Designing a minibinder against a bacterial bifunctional nuclease family protein

The target is a bacterial protein of the bifunctional nuclease family, possibly a single domain of it. The site spans largely hydrophobic strands, adjoining loops, and helices rich in glutamate and lysine.

Target sequence: MIRVKVSGVAIDPVTKGFVVILKDEAGKRWLPIWIGPYEAKMISLALEKIKPIRPLPHDLIKNILDSIGVIITRIVICNIKQNTYFASIRLKSDHVEKEIDARPSDAIALALRINAPIYVTEDVLNKASTDKIVLEDEKEIKLAKLREKMQKAVEAENYEEAAKLRDQIRSLEKKK

The starting binder has 63 residues, with an opening loop and two helices: RFRFQFSGLTREEAFAIFLIFFREFLKEYEEAKKNGKLSEEYDELYEEYNEEFEEFEEYRRNQ

Co-folded model of the target and the binder:
Amino acid sequence: MIRVKVSGVAIDPVTKGFVVILKDEAGKRWLPIWIGPYEAKMISLALEKIKPIRPLPHDLIKNILDSIGVIITRIVICNIKQNTYFASIRLKSDHVEKEIDARPSDAIALALRINAPIYVTEDVLNKASTDKIVLEDEKEIKLAKLREKMQKAVEAENYEEAAKLRDQIRSLEKKK
Amino acid sequence: RFRFQFSGLTREEAFAIFLIFFREFLKEYEEAKKNGKLSEEYDELYEEYNEEFEEFEEYRRNQ
Repeated sequence: MIRVKVSGVAIDPVTKGFVVILKDEAGKRWLPIWIGPYEAKMISLALEKIKPIRPLPHDLIKNILDSIGVIITRIVICNIKQNTYFASIRLKSDHVEKEIDARPSDAIALALRINAPIYVTEDVLNKASTDKIVLEDEKEIKLAKLREKMQKAVEAENYEEAAKLRDQIRSLEKKK
Repeated sequence: RFRFQFSGLTREEAFAIFLIFFREFLKEYEEAKKNGKLSEEYDELYEEYNEEFEEFEEYRRNQ
């Protein structure tokens, strides 16, 4: 198991999708997990150390566990099946240890409130992490932008500009 | 204007995730264009992604 930190939460303003980013402690591998807006808010509140006036569900769960002497010793993001991530929460009470199935979003939200360590299995990291996403995506996006500009130049009958953009596209496509 | 927001991420990490979102949008945009289903909303969203992309490129040049 590899220990990870929650690096943050992002929102896509177009699709309204949210993603939580886990980063191994070496900082080389990222694990993005898509989550819902409520789950993203619960994680964000914990990351920013904002305490609402009334306990929210993850605060309530923490309070319940505290009241009966049960601690969370760790969480693990332990499996991925058909693009669904699974987490396990380890509970300890006196002589009893239990593993509780959970969504990663809920397990993370609890771990951040309780300061429990977060782990990911090597299998999940090998299947789903990324360390090279930026370079190829940037090139593809730059090409798409140039092609759109070229199409607009042609539509405006600005053929000199369109030819310059075509040359830029060819140059970028051939660049190693 | 649209801005992606993060707690605890560097600006470079935030940009990497933004690129994932922009790539997924571009797939949808090109499919809509191919099928003759482009709308003013698609063009507005394209420009919003574009502005965020260019803002980060400017930031990086100034580092």

All structures and binding effects here are computed, and only experiments could confirm them. Each round makes substitutions in the template, the best binder so far, and is judged against it.

1. What does F6V+Y46A+E57W do? In the binder's loop, F6 touches target V9 and A10; in helix 2, Y46 touches target E148, and E57 pairs with target K142 near E138. Prediction: The variant ranks lower. No reliable bound structure emerges, so the cause is unclear.

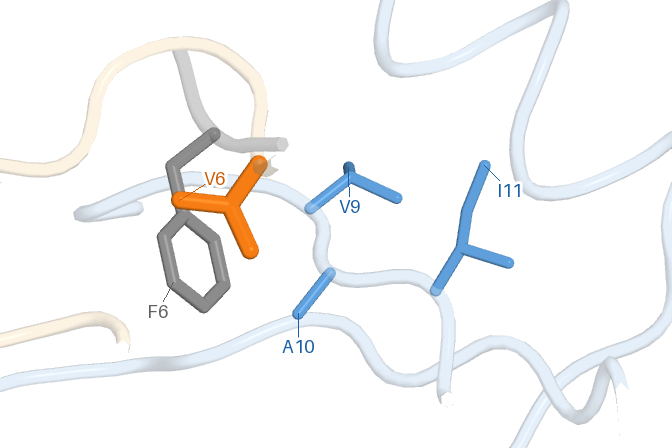
F6V near target V9, A10 and I11, with the old side chain gray, the new one orange and target residues blue. Here and below, any dashes link polar atoms that lie close in one sampled model; the description keeps to bonds found in a majority of the models.

2. How does L19F+F53M fare? Binder L19 and F53, one on each helix, both meet target E138 and I141, and F53 also reaches K142 and K145. Prediction: Binding is computed to be weaker. The placement is uncertain, but this shared patch may be sensitive to side-chain shape.

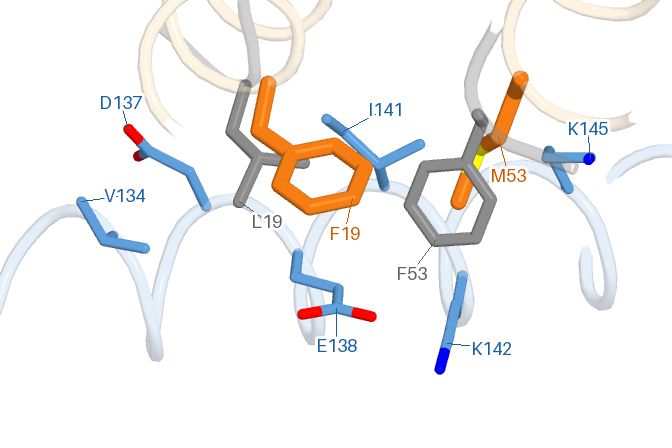
L19F+F53M beside target E138, I141, K142 and K145.

3. What follows from E13K+F22V in helix 1? Binder E13 forms a salt bridge with target K23 and touches W30, while F22 rests on target I141. Prediction: The calculation disfavors the pair. Without a dependable structure, charge repulsion and lost packing both remain possible causes.

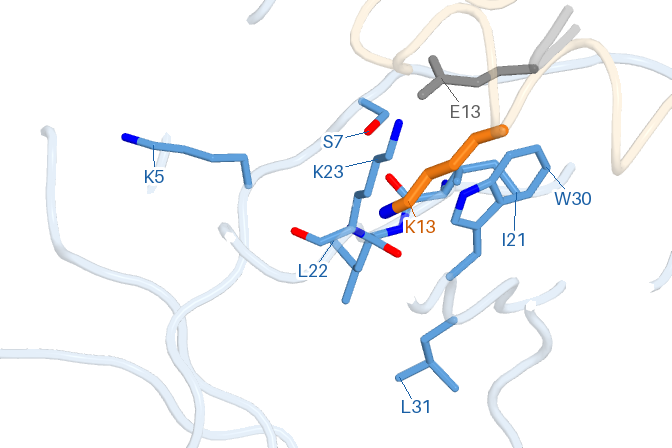
E13K, overlaid on the template's pose, near target K23 and W30.

4. What about L19Y+R23N+K33N in helix 1? Binder L19 lies against target E138 and I141, R23 pairs with target D137, and K33 bonds to target E148 and Q151. Prediction: This design ranks lower. Its contacts are unresolved, though neutral asparagines could not keep either salt bridge.

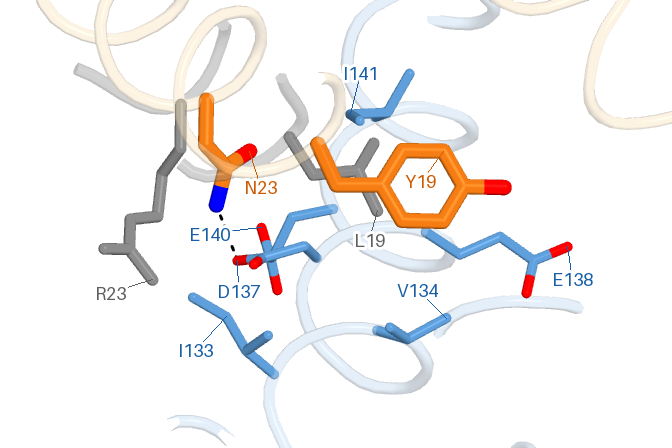
L19Y+R23N near target D137, E138, E140 and I141.

5. How does F6V+L19Q+Y46R compare? Binder F6 contacts target V9 and A10, L19 meets target E138 and I141, and Y46 meets target E148. Prediction: Predicted binding is weaker. The binder cannot be placed reliably; losing hydrophobic surface may contribute.

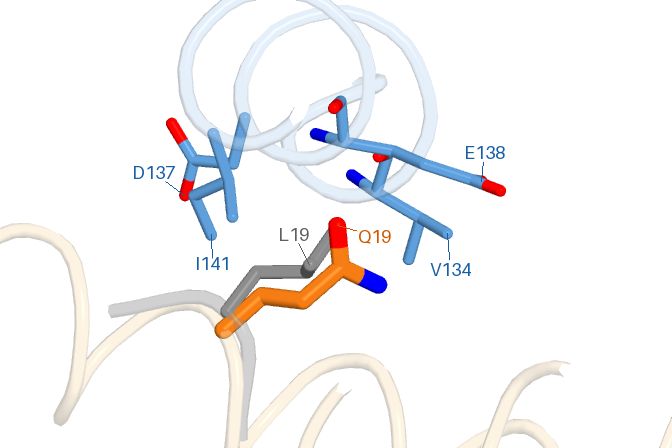
L19Q beside target V134, D137, E138 and I141.

6. What happens with I17Y+K33R in helix 1? Binder I17 sits on target I21 and W30, and K33 bonds to target E148 and Q151. Prediction: The variant is predicted to bind worse. Its structure is too uncertain to show why.

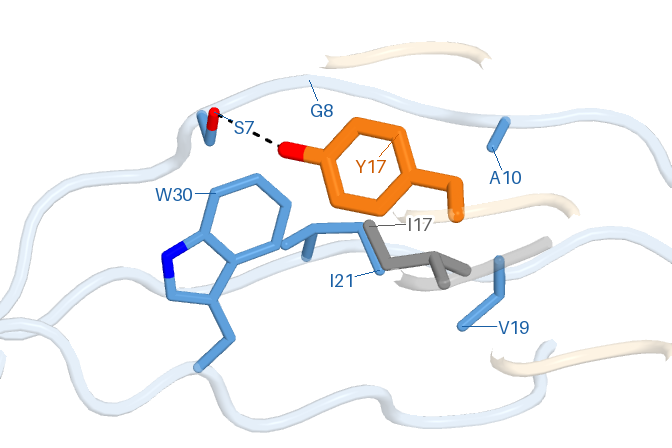
I17Y near target A10, V19, I21 and W30.

7. Does Q5L+R23S matter? Binder loop residue Q5 only grazes target V9, while R23 forms a salt bridge with target D137. Prediction: The ranking is about the same, and the starting design remains the template. L5 touches target I11 and S23 hydrogen-bonds to target D137, perhaps offsetting the lost salt bridge.

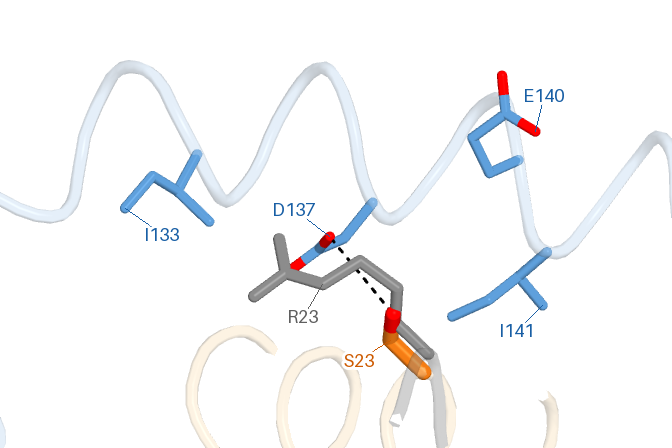
R23S beside target I133, D137, E140 and I141.

8. What does I17W+I20W+F21I do in helix 1? Binder I17 touches target I21 and W30, I20 touches target W34 and I133, and F21 touches target D12, V19 and W34. Prediction: The design ranks far higher and becomes the template. W17 keeps the old partners and adds target A10, P32 and T130; W20 covers target P32 and W34; binder I21 retains D12 and W34. The broad rings probably cover this hydrophobic surface more fully, although no substitution is tested alone.

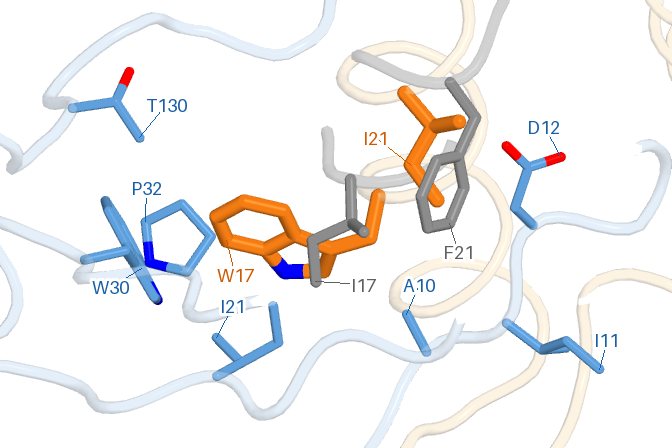
I17W+F21I with target A10, D12, I21, W30, P32 and T130.

9. How does S7W+I21Y+F22L fare? Binder S7, in the loop, hydrogen-bonds to target S44, E48 and the V9 backbone. Binder I21 meets target D12 and W34, and F22 meets target I141. Prediction: The calculation strongly disfavors it. No trustworthy placement results, but tryptophan may suit serine's polar surroundings poorly.

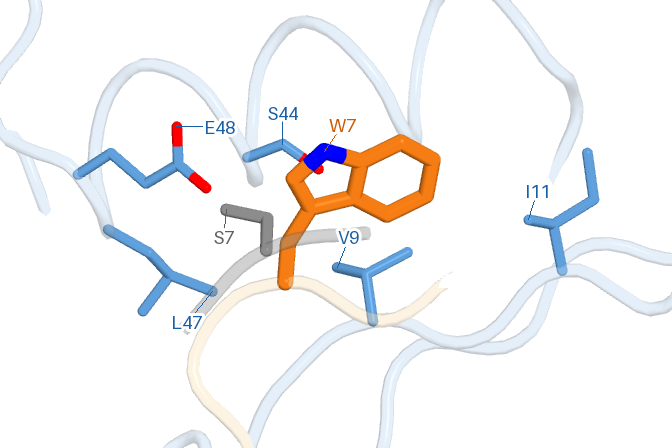
S7W near target V9, S44, L47 and E48.

10. What follows from W17I+L19V+R23G? Binder W17 spans target A10, I21, W30, P32 and T130; L19 touches target E138 and I141; R23 engages target D137 and E140. Prediction: Predicted binding is much weaker. I17 keeps only target A10 and I21, binder V19 shifts to target D137, and G23 has no lasting contact. Reduced packing and lost salt bridges, including that of binder K33, are likely contributors.

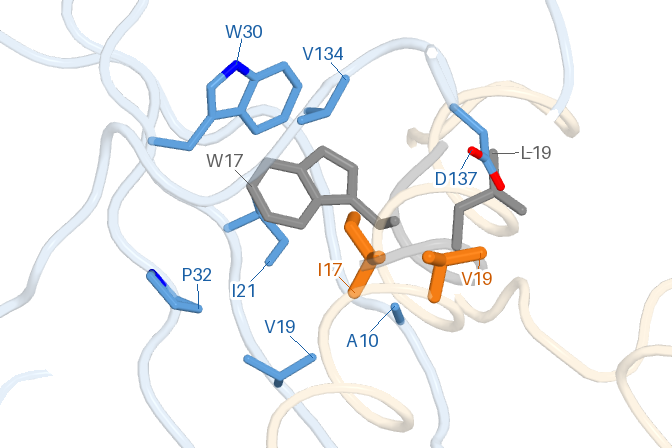
W17I+L19V with target A10, I21, W30, P32 and D137.

11. What about S7P+L19V+R23G? Binder S7 bonds to target V9, S44 and E48, while L19 and R23 contact target D137, E138, E140 and I141 between them. Prediction: The variant ranks far lower. P7 keeps the backbone bond to target V9 but loses the other hydrogen bonds. Binder V19 still packs, whereas G23 merely brushes target I141. Missing polar bonds may matter, as may glycine's tendency to destabilize helices.

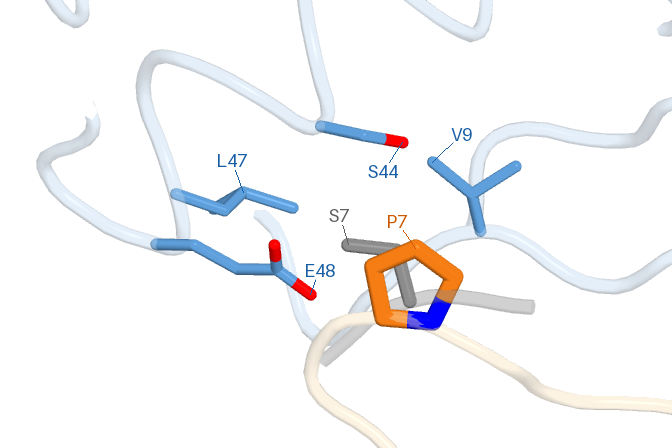
S7P beside target V9, S44, L47 and E48.

12. How does the loop respond to F4E+S7K? Binder F4 rests on target P13, and S7 bonds to target V9, S44 and E48. Prediction: The design is predicted to bind much worse. E4 finds no stable partner and K7 keeps only the backbone bond. Binder F6 also leaves target V9 and F18, suggesting a poorer fit for the loop despite a new backbone bond from Q5 to target I11.

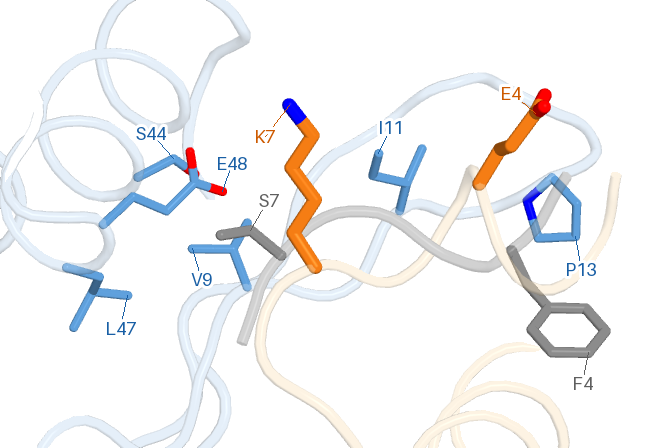
F4E+S7K near target V9, P13, S44 and E48.

13. What happens with S7K+L9F+I21F? Binder S7 bonds to target V9, S44 and E48; loop residue L9 touches target S7, G8 and A10; binder I21 touches target D12 and W34. Prediction: It ranks far lower. K7 gains a salt bridge to target E48, F9 reaches target I21, and F21 packs more widely. These gains may be outweighed by the loss of serine's side-chain bonds and of F6's hold on target V9 and I11.

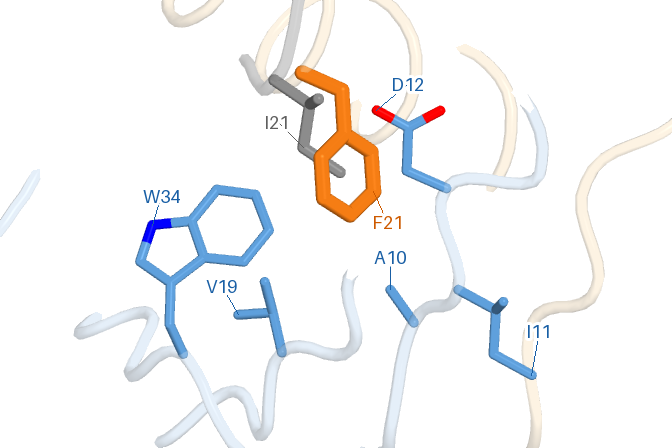
I21F with target A10, I11, D12, V19 and W34.

14. How does F6Y+W20F compare? Binder F6 lies among target V9, I11, F18, A40 and S44, and W20 covers target P32 and W34. Prediction: The pair is strongly disfavored by the calculation. Y6 keeps all those loop contacts, but F20 moves to target I133 and binder W17 loses target W30 and T130. This suggests disturbed aromatic packing along helix 1, though the substitutions are not separated.

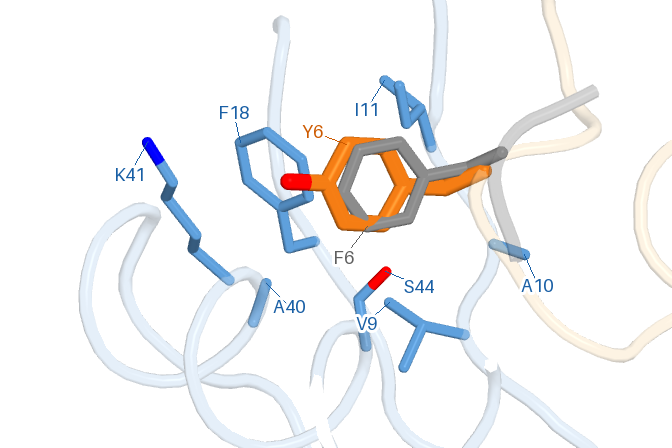
F6Y among target V9, I11, F18, A40 and S44.

15. What does F4E+W17V do? Binder F4 touches target P13, and W17 spans target A10, I21, W30, P32 and T130. Prediction: Predicted binding is weaker. E4 makes no lasting contact, and V17 falls short of target P32 and T130. Losing either ring could be responsible.

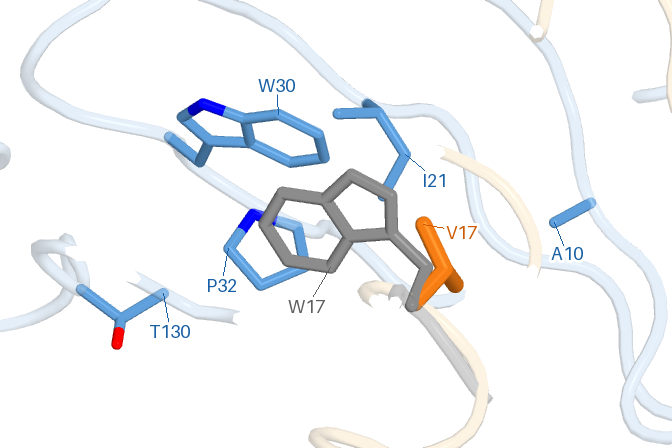
W17V near target A10, I21, W30, P32 and T130.

16. What follows from A16S+L45M? Binder A16, in helix 1, only brushes target V134, and L45, in helix 2, now just grazes target V14. Prediction: The design ranks higher and becomes the template. S16 hydrogen-bonds to target K132 and M45 settles against target V14. Binder F4 also gains a backbone bond to target I11, and Y46 meets target E148. Replacing marginal contacts with firmer ones probably helps, with neither substitution isolated.

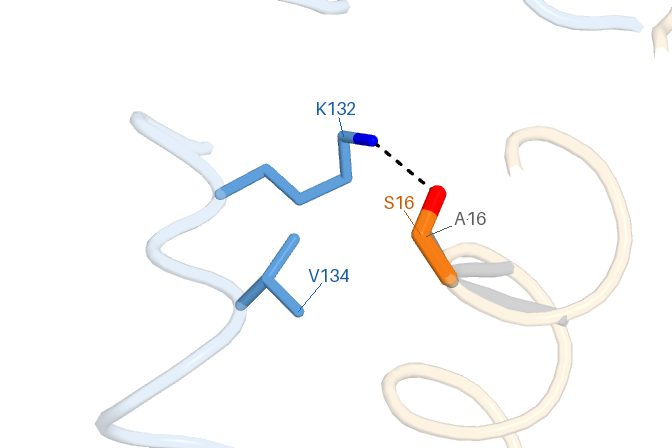
A16S beside target K132 and V134.

17. How does L9M+E48A+N50I fare? Binder L9 touches target S7 and G8; in helix 2, binder E48 touches target V14 and N50 touches target K145. Prediction: Computed binding is much weaker. M9 shifts to target G8 and V9, A48 and I50 keep their partners, and binder F53 loses target K145. These modest changes do not readily explain so large a drop.

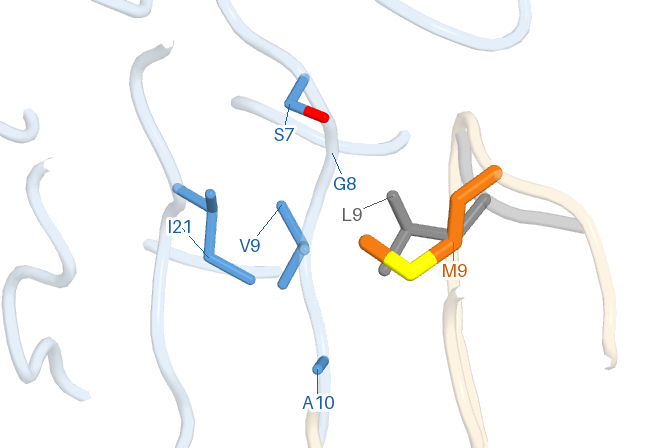
L9M near target S7, G8 and V9.

The best design is that of round 16, which carries A16S+I17W+I20W+F21I+L45M. It ranks far above the start, and its interface is predicted with confidence.

Final sequence: RFRFQFSGLTREEAFSWFLWIFREFLKEYEEAKKNGKLSEEYDEMYEEYNEEFEEFEEYRRNQ

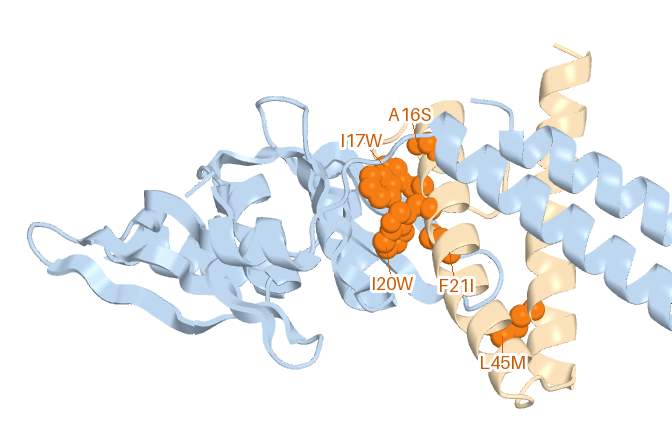
The final complex, with the target pale blue, the binder pale orange and side chains that differ from the start as orange spheres.

Against this target, the predictions favor broad aromatic side chains over the hydrophobic strands: binder W17 and W20, accompanied by I21, cover target W30, P32 and W34. In the binder's loop, they favor phenylalanines at 4 and 6 and a small, hydrogen-bonding serine at 7. Binder S16 and M45 together add a polar bond to target K132 and packing on target V14.

Along the target helix, the favored design keeps hydrophobic binder L19, F22, L26 and F53 around target I141. Binder R23, K33, E54 and R60 form salt bridges with target D137, E148, K145 and E138, respectively, although serine at 23 is tolerated alongside Q5L.

The predictions disfavor designs that shrink either tryptophan, replace binder S7, L9 or L19, or put glutamate at 4 or glycine at 23. Each of these changes comes with others, so the caution applies most firmly to the combinations tried.